# Designing a minibinder against a response regulator

The target is a response regulator transcription factor from Bacilli, possibly a single domain of it.

Target sequence: MCSVKTIILTTFANKNYFQTAVGAHVNGYLLKDIPSDDLIQSIHEVMAGKTIYSPELVSSILGDVDNPLSDKETQILAEIRKGSSTAEIAKELFLSNGTVRNYISSILSKLGAANRIEALNIAEKRKWL

Starting binder: SEETYLAIYIEGEDGKPYQVLYINLDKGKIVDFYFRDDPDDDEEIKEIAKKLLERIREAFEKN

Backbone model:
């Protein structure tokens, strides 16, 4: 019986696409720009029965497991992504303006961000959002 | 029990993998392959696939 090994080269590091690839039992999930020597080594390892994933994607998966944001904090940040003001967020989520400001402060503290825009960028880069 | 194939896909921002190479390897040597050659493919996909084939062929032919 023949066997098929599968490698995906991706231009875009995305947790959801990575999880889909893992669920499909691909043997390699690598960045497209991987140096040729590393690509060939990965091919040899895959053909030898190993499964090889990009270290950057593995770190992204582990980071999601360590997501410090609560569900409510994620909802707040998603509203910030839409461009909602504090008052609009409060209205949408049935919270007071003060409570929304407290959630934003918590988000900033947890992510080490100086402002809500930086927090949004951090969460999007980590695929927490 | 010796026929092993390697399928290589390219995946972009849409998350849809496109098979670009299908290679039959035996004892570390390329014994057969086929290359996606679809005139309707995006020119960027075609260029990536072409360069990938060159990288793999050169590495397995050992200069």
């Amino acid at each position: 019986m023949c066997s098929v090994k599968t490698i995906i080269l991706t231009t875009f590091a995305n947790k959801n696409y990575f999880q889909t690839a893992v669920g499909a039992h691909v043997n390699g999930y690598l960045l497209k720009d991987i140096p040729s020597d590393d690509l060939i080594q990965s091919i040899h390892e895959v053909m030898a029965g190993k499964t090889i994933y990009s270290p950057e994607l593995v770190s992204s998966i582990l980071g999601d497991v360590d997501n410090p944001l609560s569900d409510k904090e994620t909802q707040i940040l998603a509203e910030i992504r839409k461009g909602s003001s504090t008052a609009e967020i409060a209205k949408e989520l049935f919270l007071s303006n003060g409570t929304v400001r407290n959630y934003i402060s918590s988000i900033l503290s947890k992510l080490g961000a100086a402002n809500r825009i930086e927090a949004l960028n951090i969460a999007e880069k980590r695929k927490w959002l | 029990s010796e026929e092993t194939y390697l399928a290589i896909y390219i995946e972009g921002e849409d998350g849809k993998p496109y098979q670009v190479l299908y290679i039959n390897l035996d004892k570390g040597k390329i014994v057969d392959f086929y290359f996606r050659d679809d005139p309707d493919d995006d020119e960027e996909i075609k260029e990536i696939a072409k360069k990938l084939l060159e990288r793999i062929r050169e590495a397995f032919e050992k200069n």

All structures and outcomes described here are a model's predictions, and none comes from an experiment.

## 1. I48L

Q: Ile48, in the binder's helix, rests against target Lys32. What does a swap to leucine do?

A: Predicted binding is about the same, so the starting design remains the reference, the best design so far. Leu48 also touches Lys32, suggesting that either greasy side chain serves here.

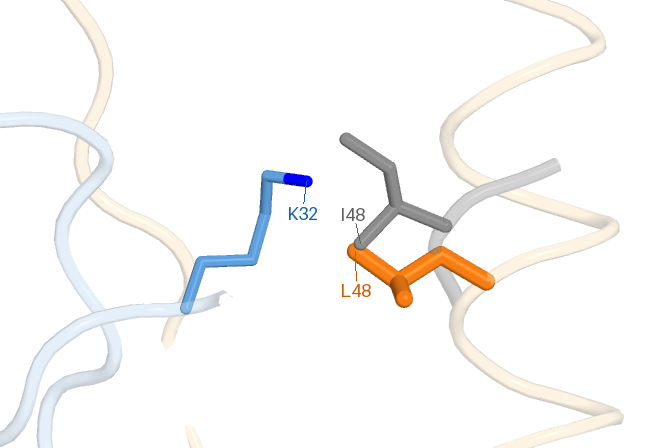
I48L beside target Lys32, with the old side chain in gray, the new in orange and the target in blue. Dashes in these pictures mark polar contacts in a single prediction; some don't hold up in repeat predictions, and the text doesn't count them.

## 2. A7S and I8K

Q: In the binder's first strand, Ala7 makes backbone hydrogen bonds with target Lys5 and Ile7, while binder Ile8 touches target Leu9. How do serine and lysine fare?

A: Predicted affinity falls sharply, and the model cannot place the binder reliably. Putting a charge against hydrophobic Leu9 is a plausible cause, though the swaps are not separated.

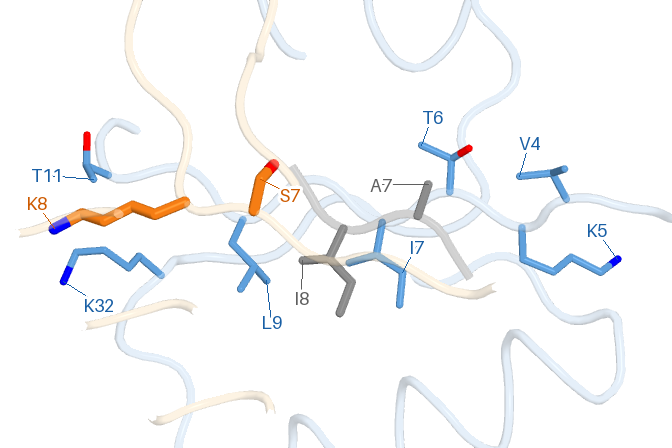
A7S and I8K laid onto the reference's pose, near target Lys5, Ile7 and Leu9.

## 3. L6I and Y9I

Q: Binder Leu6 nestles among target Lys5, Ile7, Ile43 and Met47. Along the same strand, Tyr9 covers target Thr6 and Ile8. What if both become isoleucine?

A: The candidate is far less likely to bind, by the model, and has no dependable bound arrangement. Isoleucine is hydrophobic and suits strands, so side-chain shape probably matters at one or both positions.

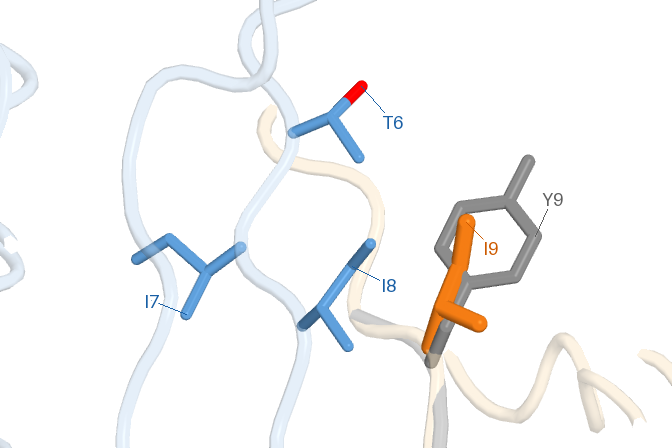
Y9I with target Thr6, Ile7 and Ile8.

## 4. A7Y

Q: Binder Ala7 engages target Lys5 and Ile7 through its backbone. What happens when its methyl group gives way to tyrosine's ring?

A: The swap is predicted to be harmful. Tyr7 keeps the backbone bonds and reaches target Val4, but binder Leu6 loses target Met47. The bulky ring may nudge the strand out of position.

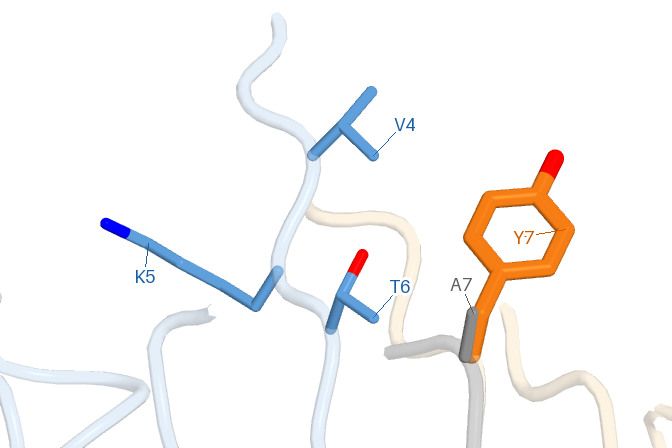
A7Y with target Val4, Lys5 and Thr6.

## 5. E3V and E11Q

Q: Early in the binder's first strand, Glu3 pairs with the backbone of target Ser3. At the far end, Glu11 touches target Ile8 and hydrogen-bonds to Thr10 and Tyr29. What follows from valine and glutamine?

A: Predicted affinity rises, and this candidate becomes the reference. Val3 adds a backbone bond to target Met1. Gln11 still bonds to Thr10 and Tyr29 and now touches target Tyr17. Longer strand pairing, the added packing or reduced negative charge could each contribute.

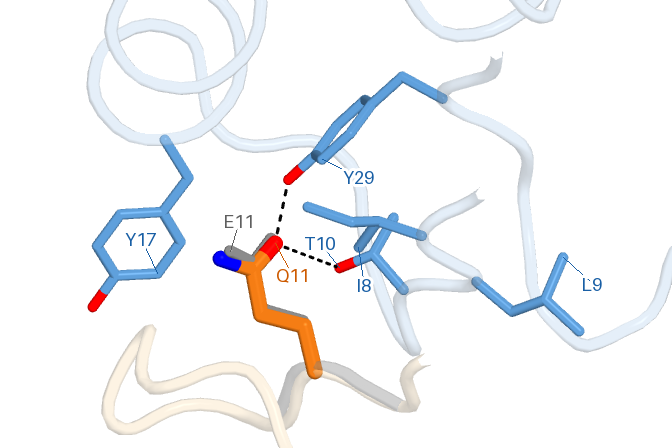
E11Q among target Ile8, Thr10, Tyr17 and Tyr29.

## 6. T4A, A7N and I48E

Q: On the binder's first strand, Thr4 touches target Met47 and Ala7 pairs with the target backbone, while helix residue Ile48 meets target Lys32. How do these three swaps combine?

A: Predicted binding is weaker. Glu48 forms a salt bridge with Lys32 and Asn7 touches target Thr6, but Ala4 only grazes Met47, and binder Ile10 loses target Leu9. Lost packing may outweigh the new charge pair, with no single swap clearly responsible.

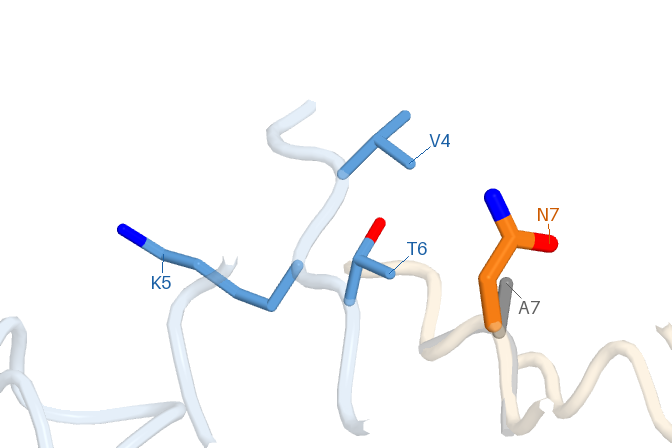
A7N with target Val4, Lys5 and Thr6.

## 7. A7M

Q: How does flexible methionine compare with binder Ala7, the backbone partner of target Lys5 and Ile7?

A: The modelled interface deteriorates. Like tyrosine, methionine gains target Val4 while binder Leu6 loses target Met47. The repeated pattern suggests that a large side chain here disturbs its neighbor's packing.

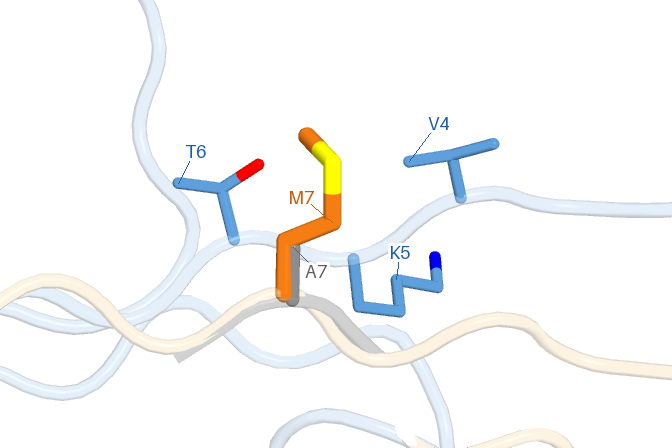
A7M beside target Val4, Lys5 and Thr6.

## 8. Y9T

Q: Binder Tyr9 lies across target Thr6 and Ile8. What is the effect of threonine, a smaller residue common in strands?

A: Predicted affinity falls. Thr9 preserves the backbone pairing and the Ile8 contact but no longer reaches Thr6. The ring's breadth probably matters, which also fits the earlier candidate containing Y9I.

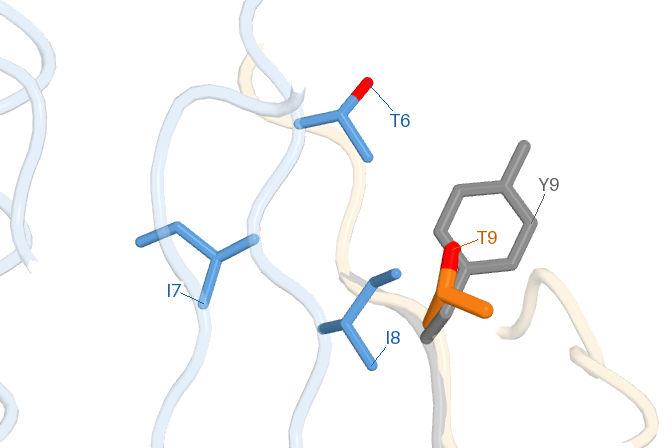
Y9T with target Thr6, Ile7 and Ile8.

## 9. I10L

Q: Ile10, on the binder's first strand, leans on target Leu9. Does moving its branch point matter?

A: The swap is predicted to be harmless, but offers no gain and is not kept. Leu10 meets the same target residue, apparently supplying an equivalent hydrophobic surface.

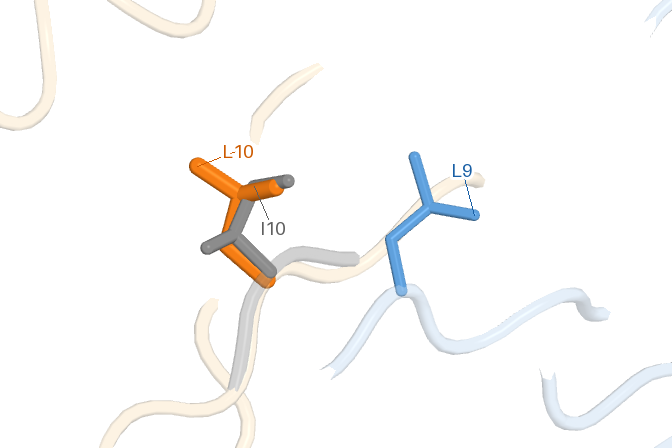
I10L next to target Leu9.

## 10. T4G, D14N and K62R

Q: In the binder, strand residue Thr4 touches target Met47, loop residue Asp14 skims target Tyr17, and helix residue Lys62 has no lasting partner. What do glycine, asparagine and arginine bring?

A: Predicted binding is stronger, and all three swaps enter the reference. Arg62 forms a salt bridge with target Asp37, while Gly4 and Asn14 make only glancing contacts. Binder Leu6 gains target Thr6, although backbone pairing with target Ser3 is lost. The salt bridge is a plausible explanation, but its contribution is not isolated.

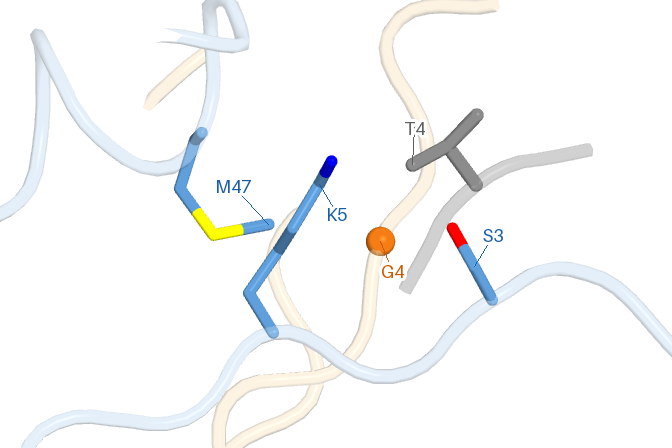
T4G near target Ser3, Lys5 and Met47.

## 11. A7N

Q: Binder Ala7 still pairs with target Lys5 and Ile7. What does asparagine do on its own?

A: Predicted affinity holds steady, and the reference stays. Asn7 keeps the pairing, while binder Tyr5 regains target Ser3 and binder Phe60 regains target Ile43. Smaller than tyrosine or methionine, asparagine seems to fit, which hints that candidate 6 suffers from its other swaps.

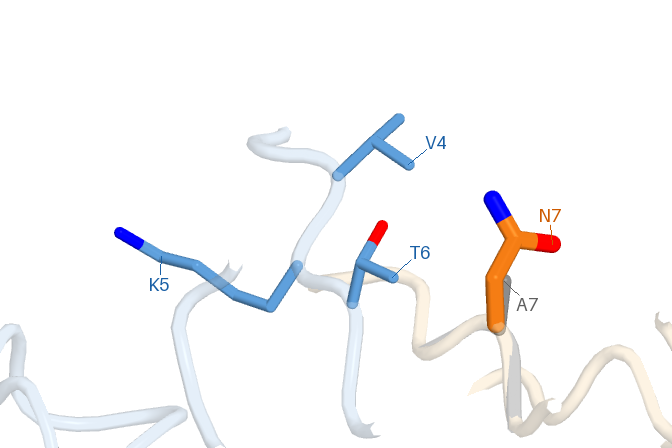
A7N alongside target Val4, Lys5 and Thr6.

## 12. Y5F and I10N

Q: On the binder's first strand, Tyr5 touches target Met1, Cys2 and Val4, and Ile10 touches target Leu9 and Lys32. What if they become phenylalanine and asparagine?

A: The pair is predicted to be very harmful, leaving no trustworthy placement on the target. Phenylalanine removes only a hydroxyl, so the likelier cause is the polar amide facing Leu9, where leucine is tolerated.

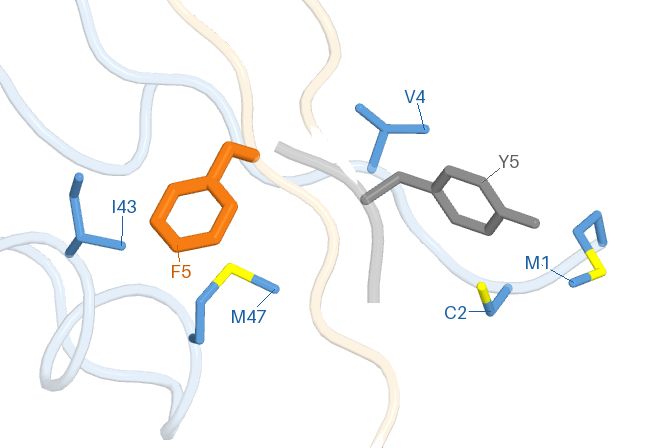
Y5F laid onto the reference's pose, near target Met1, Cys2 and Val4.

## 13. Q11Y, E13S and Y22A

Q: Binder Gln11 hydrogen-bonds to target Thr10 and Tyr29, loop residue Glu13 contacts target Phe12 and Tyr17, and second-strand Tyr22 touches target Val4. What comes of changing all three?

A: Predicted binding is far weaker, and the model finds no convincing complex. Tyrosine may be too large for Gln11's niche, but trimming the other two could also cost contacts or destabilize the binder's fold.

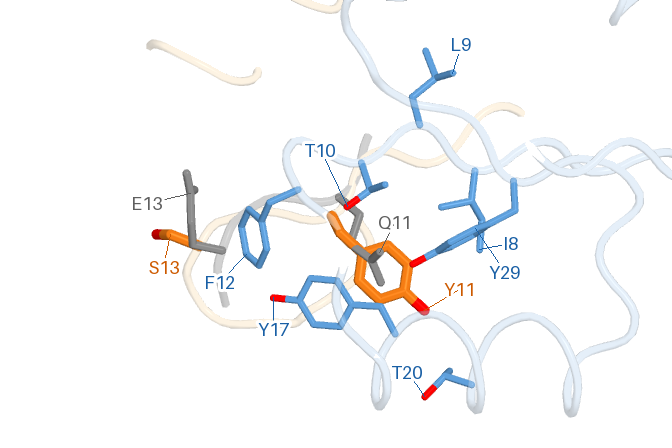
Q11Y and E13S with target Thr10, Phe12, Tyr17 and Tyr29.

## 14. F60N

Q: Phe60, late in the binder's helix, sits against Ile40 and His44 on a target helix. How does small, polar asparagine fare?

A: The modelled interface improves, making this the new reference. Asn60 keeps the Ile40 contact and hydrogen-bonds to His44, although binder Ile56 loses Ile40. This lone swap earns the credit, probably because a polar partner suits the histidine better than a nonpolar ring does.

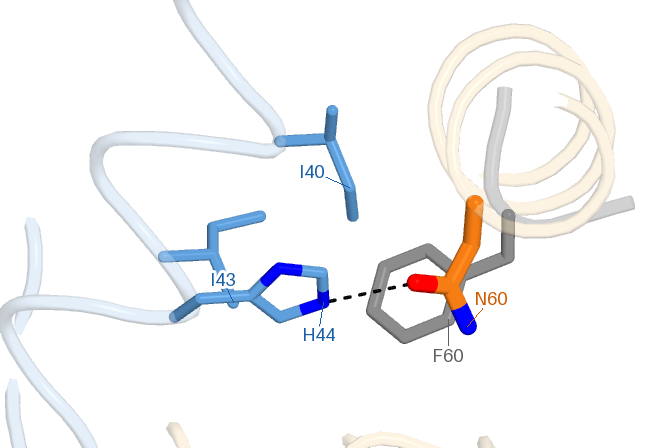
F60N with target Ile40, Ile43 and His44.

## 15. I10L and R57K

Q: Binder Ile10 touches target Leu9 and Lys32, while helix residue Arg57 has no persistent target contact. What do two conservative swaps do?

A: The candidate is about as likely to bind, by the model, and is not carried forward. Leu10 keeps Leu9 but drops Lys32, and Lys57 stays unengaged. Leu9 therefore seems the more important partner for position 10.

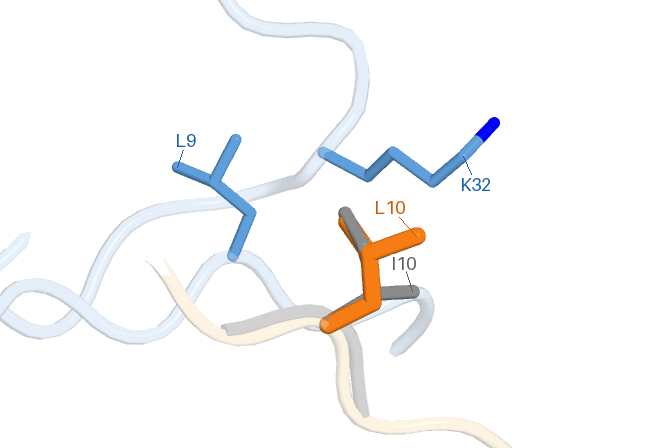
I10L with target Leu9 and Lys32.

## 16. Y5F, A7N and I10L

Q: Binder Tyr5 lies against target Cys2 and Val4, Ala7 pairs with the target strand, and Ile10 meets target Leu9 and Lys32. How do these swaps behave together?

A: Predicted affinity is essentially unchanged, so the reference stands. Phe5 keeps the ring's contacts and adds a backbone bond to target Ser3, Asn7 stays paired, and Leu10 retains Leu9. Tolerance of Y5F here points toward I10N as the problem in candidate 12.

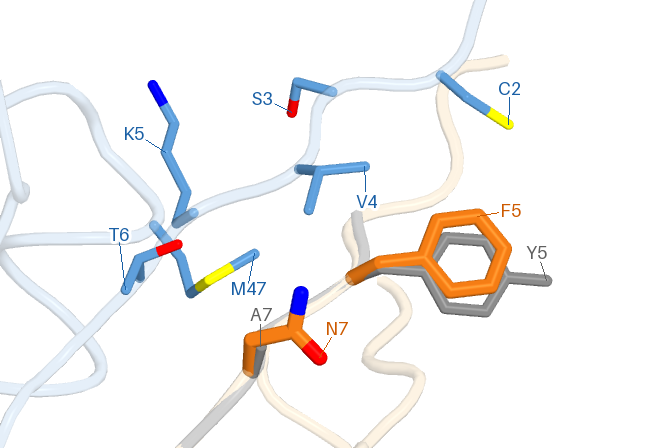
Y5F and A7N along target Cys2, Ser3, Val4 and Lys5.

## 17. V3A, Y9E and I48L

Q: Binder Val3 and Ile48 now only brush target Cys2 and Lys32, respectively, while Tyr9 covers target Thr6 and Ile8. What results from replacing all three?

A: The modelled interface deteriorates greatly. Ala3 and Leu48 make little or no contact. Glu9 keeps its backbone bonds and Thr6, but both it and binder Pro17 lose target Ile8, and binder Gln11 loses packing against target Tyr29. Y9E is the leading suspect, since every candidate lacking that ring fares poorly in the model.

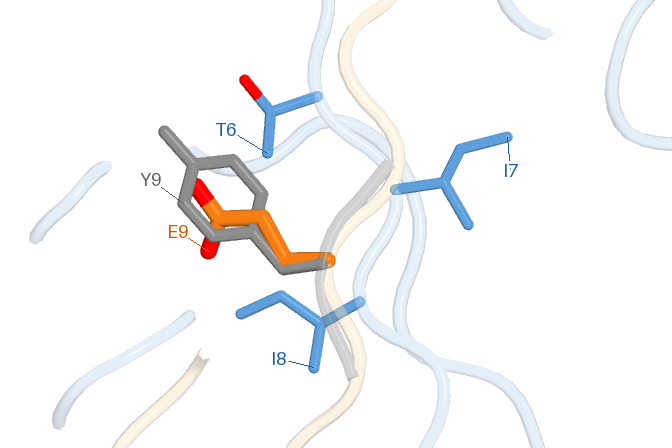
Y9E with target Thr6, Ile7 and Ile8.

## 18. Y5F, G12D and Y22E

Q: Binder Tyr5 touches target Cys2 and Val4, loop residue Gly12 skims target Thr11, Phe12 and Tyr17, and second-strand Tyr22 grazes target Val4. What do phenylalanine and two acidic residues do?

A: Predicted affinity falls steeply. Phe5 keeps its packing, Asp12 makes only faint contact, and Glu22 has no steady partner. Hydrogen bonds vanish between binder Glu13 and target Tyr17, and between binder Asn60 and target His44. Since Y5F is tolerated elsewhere, the acidic swaps may distort the loop or fold, though the contacts do not settle this.

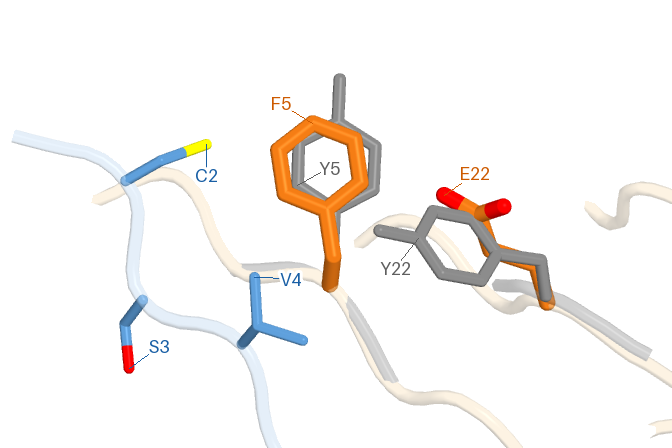
Y5F and Y22E near target Cys2, Ser3 and Val4.

## What this target wants

The best design is candidate 14, which carries E3V, T4G, E11Q, D14N, F60N and K62R. By the model, it is far more likely to bind than the starting design, and its interface is predicted with confidence.

Final binder: SEVGYLAIYIQGENGKPYQVLYINLDKGKIVDFYFRDDPDDDEEIKEIAKKLLERIREANERN

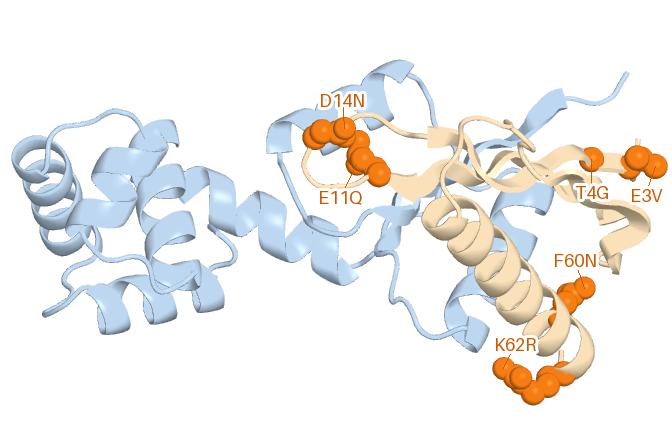
The final complex, with the target in pale blue, the binder in pale orange and side chains that differ from the start as orange spheres.

The predictions favor a binder strand that pairs with the target's strand through the backbones of binder positions 5, 7, 9 and 11. Along it, they favor an aromatic ring at 5, leucine at 6 reaching target Ile43 and Met47, a compact residue at 7, and tyrosine at 9 over target Thr6 and Ile8. Hydrophobic residues at 8 and 10 join binder Leu52 around target Leu9, while glutamine at 11 bonds to target Thr10 and Tyr29.

On the binder's helix, the favored design packs Ile56 against target Ile43 and adds polar contacts nearby: Arg55 to target Ser36, Asn60 to target His44, and Arg62 to target Asp37. Of the retained swaps, only F60N is predicted to help in a test of its own.

The predictions argue against bulk at binder position 7 and against losing the ring at 9. Less certainly, because those swaps come in groups, they also disfavor polar or charged residues at 8 and 10, a large ring at 11, and disturbing binder Gly12, Glu13 or Tyr22.